# A nanobody against a helical face of cellobiose-specific component IIA

An aspartate sits in the middle of this site, between a cluster of hydrophobic side chains and a pair of glutamates. It belongs to a helical surface of the target, phosphotransferase system cellobiose-specific component IIA from the Terrabacteria group. All structures and binding effects here are computed, and only experiments could confirm them.

Target sequence: MEEWNSSAEIIAMSLIANSGAARSLAFEALKKAKLAEFDAAKELMDGANSVILKAHHSQTELLQEEAQGNGHQLSILLVHAQDHFMTSLLAIDLITEMIELYSNREGERQ

Starting nanobody: EVQLVESGGGLVQAGGSLRLSCAASGFTVSSRAMGWYRQAPGKQRVVVASINGFGETNYANSVKGRFTISRDNAKNTVYLQMNSLKPEDTAVYYCARLLGHWGDIPDSWGQGTQVTVSS

Folding the sequences together gives this model.
Amino acid sequence: MEEWNSSAEIIAMSLIANSGAARSLAFEALKKAKLAEFDAAKELMDGANSVILKAHHSQTELLQEEAQGNGHQLSILLVHAQDHFMTSLLAIDLITEMIELYSNREGERQ
Amino acid sequence: EVQLVESGGGLVQAGGSLRLSCAASGFTVSSRAMGWYRQAPGKQRVVVASINGFGETNYANSVKGRFTISRDNAKNTVYLQMNSLKPEDTAVYYCARLLGHWGDIPDSWGQGTQVTVSS
């Protein structure tokens, strides 16, 4: 039986958790922007960006181990964790554009 | 309002150095990929260096080892350190904000600053 590296499991779970938290903050920011609460939206997006940076650090840790010849075997868990990171980052970037769109429309409605 | 204001261009002899600055306002530079582009007379505007929202950098082959892009988050400013300048580096240099943390599509531009490298 091939033993799974507990470091890789910890990294993957951290990646999933931080990615999800960042995505949730971004969607709350979008909700605030829809209500024209743009200062609140900015604070929530700053939080989302801070949290997604933590997820990126976990991904960088895996890349460093692979570059040193200590790479982990590919697993469904690691693939799933990477999907959470990439999709959450995309959501954050798209929500950023949507908030700018709402902000521009609010300024033009007067 | 998103604004990008470049400075630091000028005339320099081949082998010299210049440091370009791009002061950003209306957004946080660390939330975006940022880039330096250049346009030589009669040529298309091309990317020379980029720094993504995570601080990772990329360079055109023609400037690797000579140019360094960096970011000062406290000043909300992006820099391009240009060393060992050559006449073929003569161009208008533009700072750009790119879409997203890893984007490569510009959505905002500075006014440009002229860099002229004499032989």
């Amino acid at each position: 039986m091939e033993e799974w590296n507990s470091s890789a499991e910890i990294i993957a779970m951290s990646l999933i958790a931080n990615s999800g938290a960042a995505r949730s903050l971004a969607f709350e920011a979008l909700k605030k922007a829809k209500l024209a609460e743009f200062d609140a939206a900015k604070e929530l997006m700053d939080g989302a960006n801070s949290v997604i940076l933590k997820a990126h650090h976990s991904q960088t840790e895996l890349l460093q181990e692979e570059a040193q010849g200590n790479g982990h075997q590919l697993s469904i868990l690691l693939v799933h964790a990477q999907d959470h990171f990439m999709t959450s980052l995309l959501a954050i970037d798209l929500i950023t554009e949507m908030i700018e769109l709402y902000s521009n429309r609010e300024g033009e409605r007067q | 309002e998103v604004q990008l204001v470049e400075s630091g261009g000028g005339l320099v002899q081949a082998g010299g150095s210049l440091r370009l600055s791009c002061a950003a306002s209306g957004f946080t530079v660390s939330s975006r990929a940022m880039g330096w582009y250049r346009q030589a007379p009669g040529k298309q505007r091309v990317v020379v260096a980029s720094i993504n929202g995570f601080g990772e950098t990329n360079y055109a082959n023609s400037v690797k080892g000579r140019f360094t892009i960096s970011r000062d988050n406290a000043k909300n400013t992006v820099y391009l350190q240009m060393n060992s300048l050559k006449p073929e580096d003569t161009a208008v240099y533009y700072c750009a904000r790119l879409l997203g943390h890893w984007g490569d599509i510009p959505d905002s531009w500075g006014q440009g600053t002229q860099v002229t490298v004499s032989s």

Numbering runs sequentially along each chain, not by an antibody scheme. Initially, the nanobody's Phe54, His101 and Trp102 cover the hydrophobic cluster around target Leu89. His101 also reaches that aspartate, Asp93, while the binder's Arg32 and Arg97 face the glutamates. Each variant is compared with the baseline, the best design so far.

## 1. L99I

L99I, in CDR3, is predicted to bind more weakly. Leu99 only grazes target Glu97, yet the isoleucine variant has no reliable pose. Branching close to the backbone may suit this loop poorly.

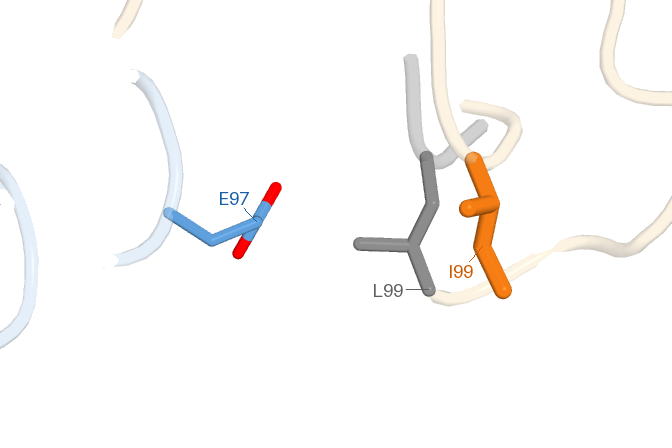
L99I near target Glu97, with the old side chain gray, the new one orange and target residues blue. Throughout, dashed lines are the polar contacts of just the one model drawn; the description keeps to bonds found in a majority of the models.

## 2. R32N

R32N, in CDR1, scores about level with the baseline and is not kept. Arg32 forms salt bridges with target Glu97 and Glu100, whereas asparagine finds no lasting partner. These bridges apparently add little, perhaps because pairing charges means giving up favorable contact with water.

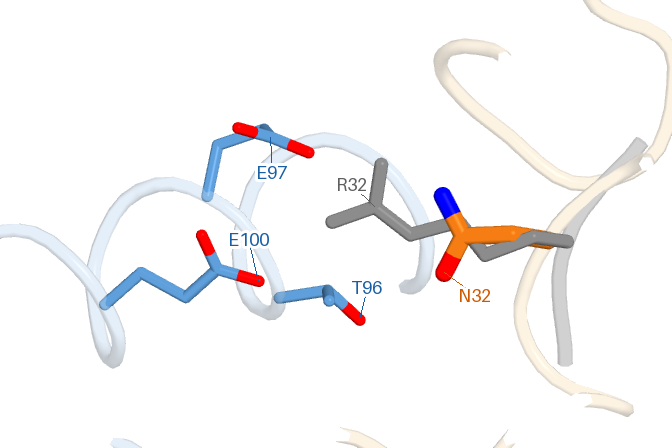
R32N with target Thr96, Glu97 and Glu100.

## 3. R97F

The CDR3 replacement R97F brings a large predicted loss. Arg97 makes a salt bridge with target Glu100, which phenylalanine cannot form, and the variant cannot be placed with confidence. This arginine seems to matter much more than Arg32.

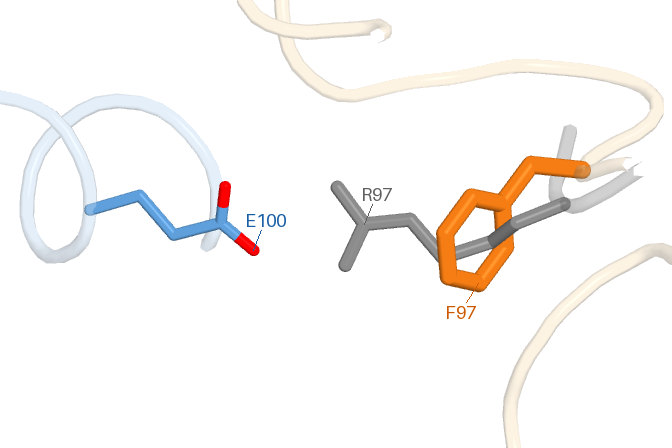
R97F near target Glu100, with the variant laid onto the earlier pose.

## 4. H101L

H101L, also in CDR3, is strongly disfavored by the calculation. His101 hydrogen-bonds to target Asn49 and Asp93, rests against Leu89, and bonds to Asp93 through its backbone as well. Leucine's placement is uncertain, but its side chain cannot hydrogen-bond, a likely reason for the loss.

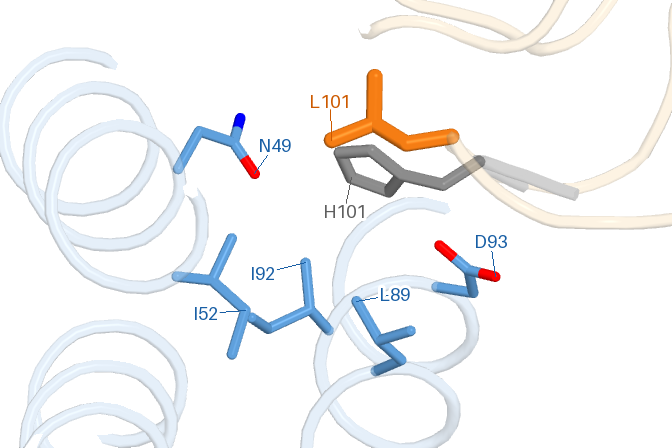
H101L among target Asn49, Ile52, Leu89, Ile92 and Asp93.

## 5. F54M

In CDR2, F54M is predicted to diminish binding. Phe54 lies against target Ile52, Leu53, His56 and Leu89, while the methionine variant yields no dependable pose. A flexible chain, though hydrophobic, may cover this patch less well than a flat ring.

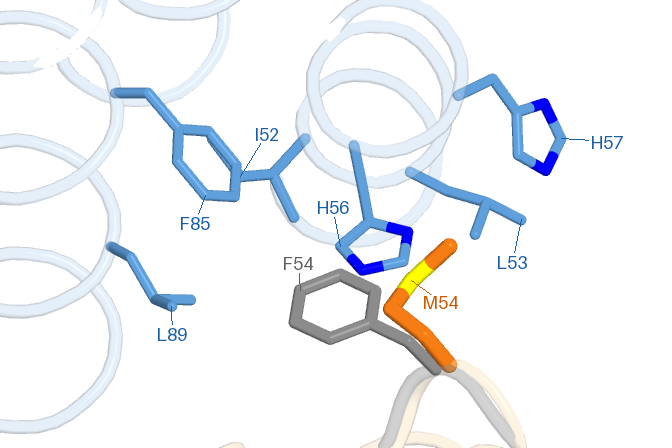
F54M laid onto the earlier pose, near target residues including Ile52, Leu53, His56 and Leu89.

## 6. T28E

T28E, in CDR1, scores below the baseline. Thr28 just brushes target Lys42. Glutamate makes a salt bridge with that lysine but also approaches target Asp46, so repulsion may outweigh the new attraction.

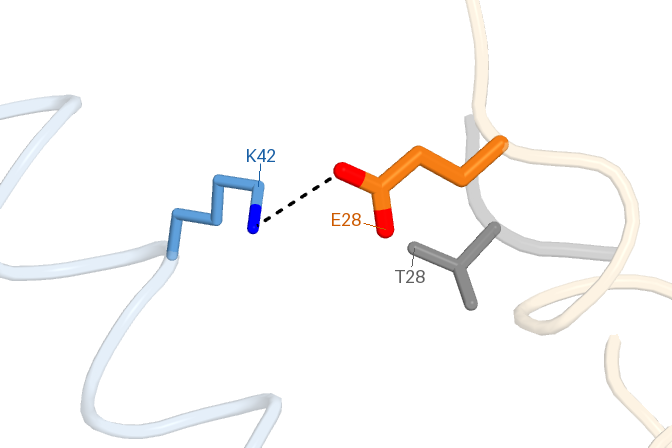
T28E beside target Lys42.

## 7. F54Q

F54Q gives a predicted loss. In place of the ring's packing, glutamine makes only glancing contact with target Asn49, Ser50 and Leu53, and the nanobody shifts. Its His101 and Trp102 gain contacts with target Asn49, and its Gly100 backbone bonds to target Glu97. However, His101 loses its packing on target Leu89 and its side-chain bond to Asp93, and Trp102 leaves target Phe85. The ring may therefore help hold CDR3 in position too.

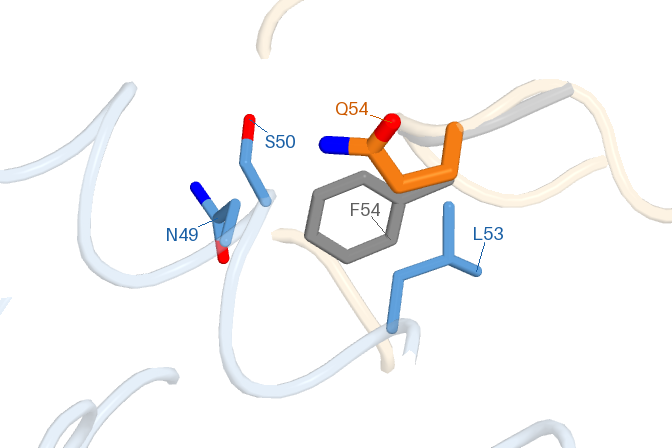
F54Q with target Asn49, Ser50 and Leu53, the old binder laid onto the new pose.

## 8. E56V

E56V, in CDR2, leaves predicted binding about unchanged and is not kept. Glu56 hydrogen-bonds to target His56, whereas valine only skims that histidine and Leu53. The pose shifts: binder Phe54 trades target Ile52, His56 and Leu89 for Asn49, while binder Trp102 picks up Asn49 and Ile52. The new contacts may offset the lost ones.

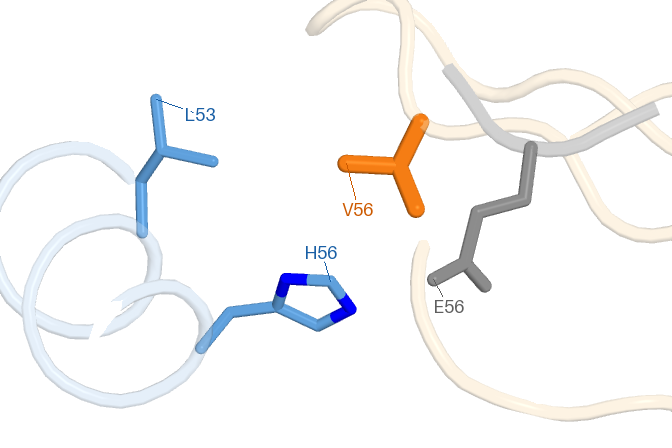
E56V near target Leu53 and His56.

## 9. T28S

T28S is favored by the calculation and becomes the baseline. Serine gives up threonine's faint contact with target Lys42 and has no stable partner, but nearby binder Ser31 now settles against target Asn49. The benefit may be indirect, with the smaller side chain letting CDR1 adjust.

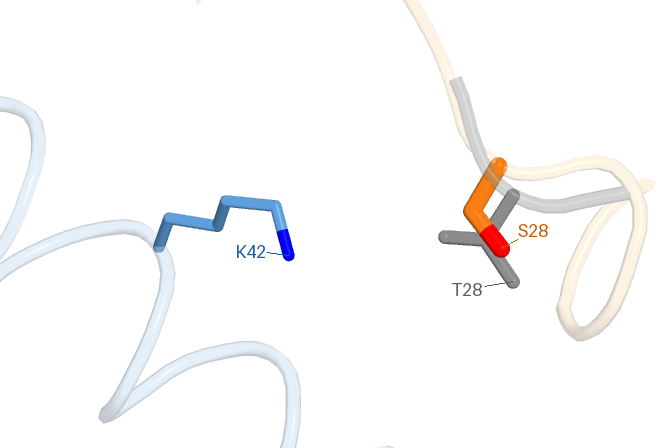
T28S beside target Lys42.

## 10. L99S

With L99S, predicted binding holds about steady and the baseline stays. The light touch on target Glu97 disappears at no evident cost. Since unbranched serine is tolerated, isoleucine's trouble here plausibly comes from its shape.

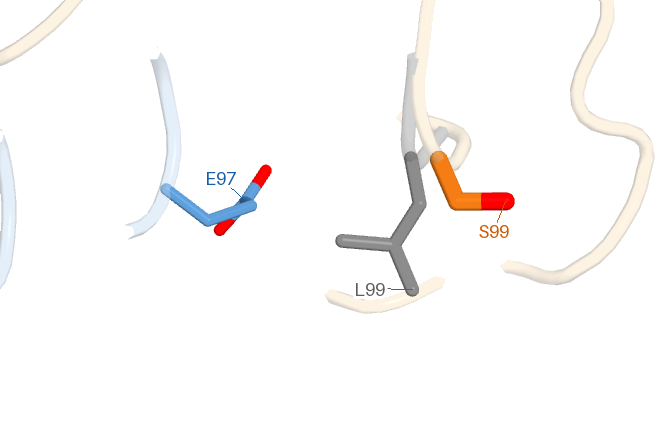
L99S near target Glu97.

## 11. G100N

G100N, in CDR3, scores far below the baseline. Gly100 makes marginal contact with target Asp93, and the variant has no trustworthy pose. Glycine may permit a backbone turn or a close approach that asparagine obstructs.

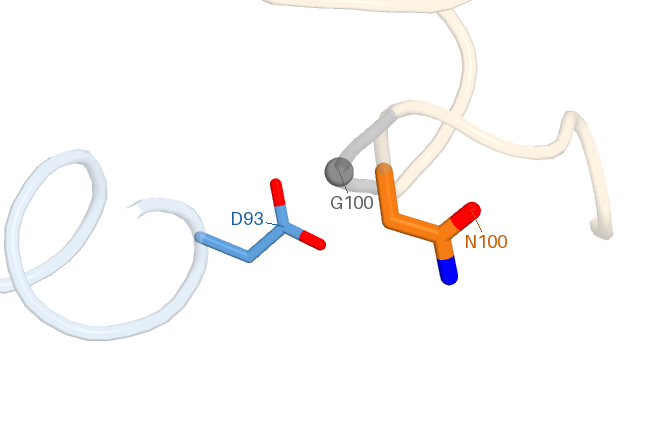
G100N beside target Asp93.

## 12. H101F

H101F is predicted to bind much more weakly. Phenylalanine retains a ring but lacks the nitrogens that bond to target Asn49 and Asp93, and its placement is unresolved. Aromatic character alone appears insufficient.

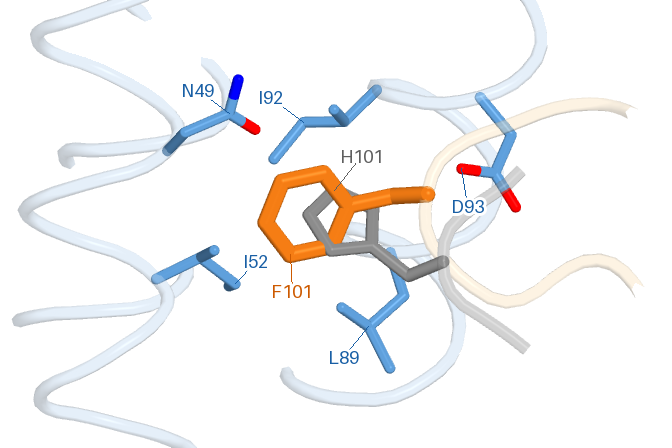
H101F among target Asn49, Ile52, Leu89, Ile92 and Asp93.

## 13. H101N

H101N produces a large predicted loss. Asparagine can hydrogen-bond, yet no convincing pose emerges. Taken with leucine and phenylalanine, this suggests that the position needs histidine's combination of polar atoms reaching target Asn49 and Asp93 and a ring lying on Leu89.

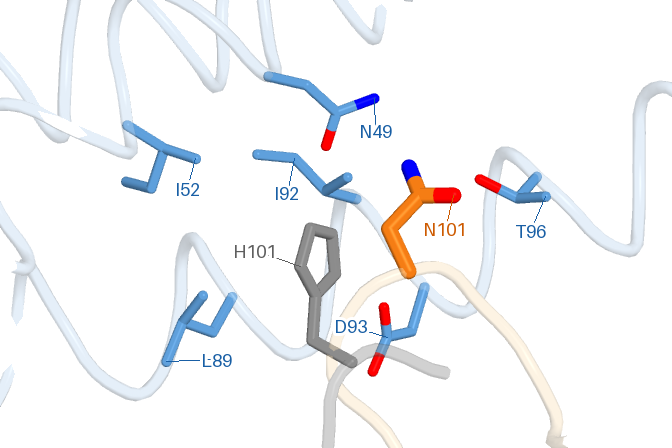
H101N among target Asn49, Ile52, Leu89, Ile92, Asp93 and Thr96.

## 14. R97N

R97N is predicted to diminish binding sharply. Short, neutral asparagine cannot reproduce the salt bridge to target Glu100, and the pose is uncertain. With polar and aromatic replacements both costly, arginine's charge and reach are probably what count.

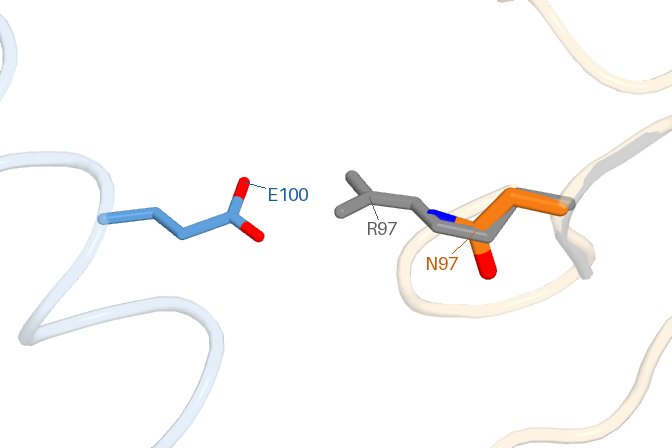
R97N near target Glu100, with the variant laid onto the earlier pose.

## 15. S31Q

S31Q, in CDR1, is disfavored by the calculation. Glutamine keeps serine's packing against target Asn49 and adds hydrogen bonds to that residue and Asp46. The contacts do not explain the loss, though immobilizing a flexible side chain may carry a cost.

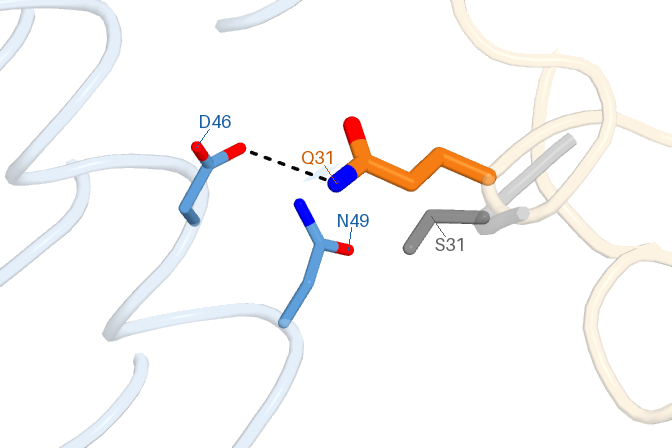
S31Q with target Asp46 and Asn49.

## 16. S31H

S31H is predicted to bind more tightly and joins T28S in the baseline. Histidine rests against target Asn49, as serine does. No new partner accounts for the gain, but a rigid ring may fit that surface better than small serine or flexible glutamine.

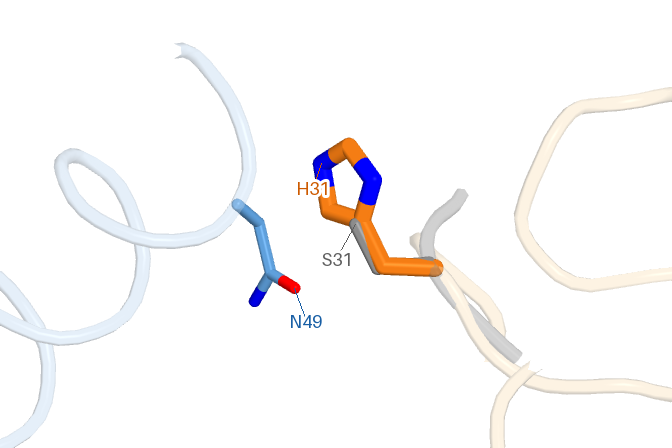
S31H beside target Asn49.

## 17. W102Y

W102Y, in CDR3, is predicted to boost binding and is carried forward. In the baseline, Trp102 contacts target His56, Phe85 and Leu89. Tyrosine keeps only Leu89, while binder Phe54 gains packing against target Ile52. The smaller ring may leave Phe54 room to seat better.

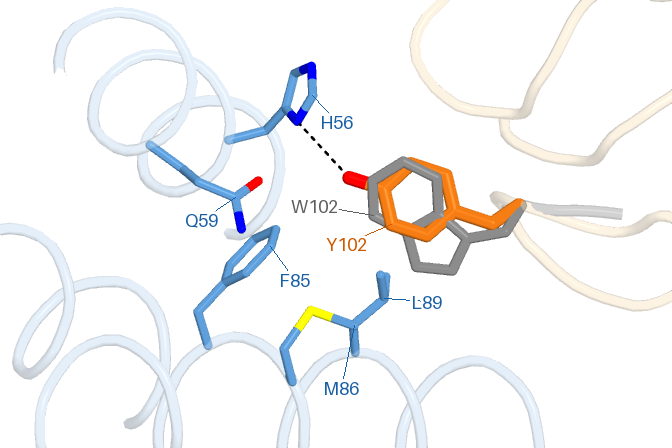
W102Y with target His56, Gln59, Phe85, Met86 and Leu89.

## 18. I105V

I105V, in CDR3, scores about the same as the baseline and is not adopted. Neither side chain holds a contact with the target. Elsewhere, binder Asp107 approaches the like-charged target Glu100 and binder Phe54 loses target Ile52, with no evident net effect.

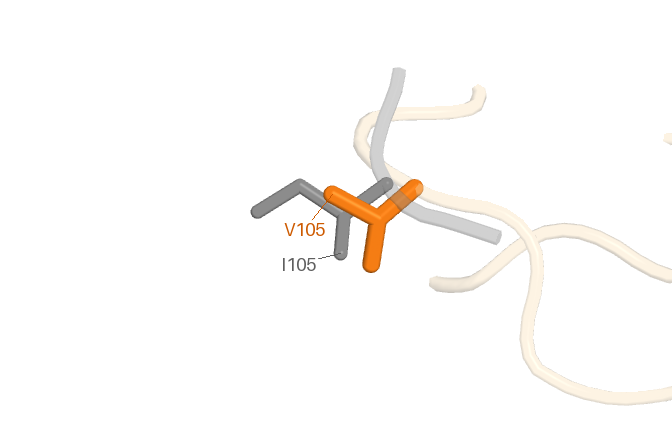
I105V, with no target residue close enough to draw.

## The final design and what the target wants

The best design carries T28S, S31H and W102Y. It scores far above the start, and its interface is predicted with confidence.

Final nanobody: EVQLVESGGGLVQAGGSLRLSCAASGFSVSHRAMGWYRQAPGKQRVVVASINGFGETNYANSVKGRFTISRDNAKNTVYLQMNSLKPEDTAVYYCARLLGHYGDIPDSWGQGTQVTVSS

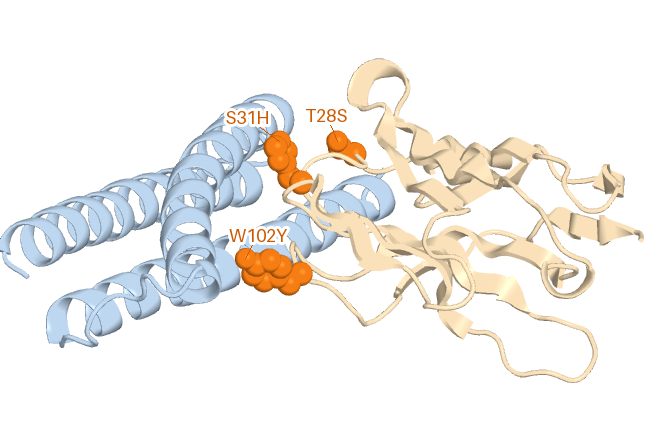
The final complex, with the target pale blue, the binder pale orange and the side chains that differ from the start as orange spheres.

The predictions favor an interface carried by the binder's His101, Arg97 and Phe54. Position 101 calls for a polar ring that bonds to target Asn49 and Asp93 while covering Leu89. Position 97 calls for a long, positive side chain opposite target Glu100, and position 54 for an aromatic ring over target Ile52, Leu53, His56 and Leu89.

Around this core, the calculation prefers a binder with glycine at 100, serine at 28, histidine at 31 and tyrosine at 102, and it tolerates the replacements tried at 32, 56 and 105. It argues against replacing the core residues or Gly100, and against isoleucine at 99, glutamine at 31 or a negative charge at 28 near target Asp46. At the edge of this site, fit appears to do more for predicted binding than an extra salt bridge or hydrogen bond.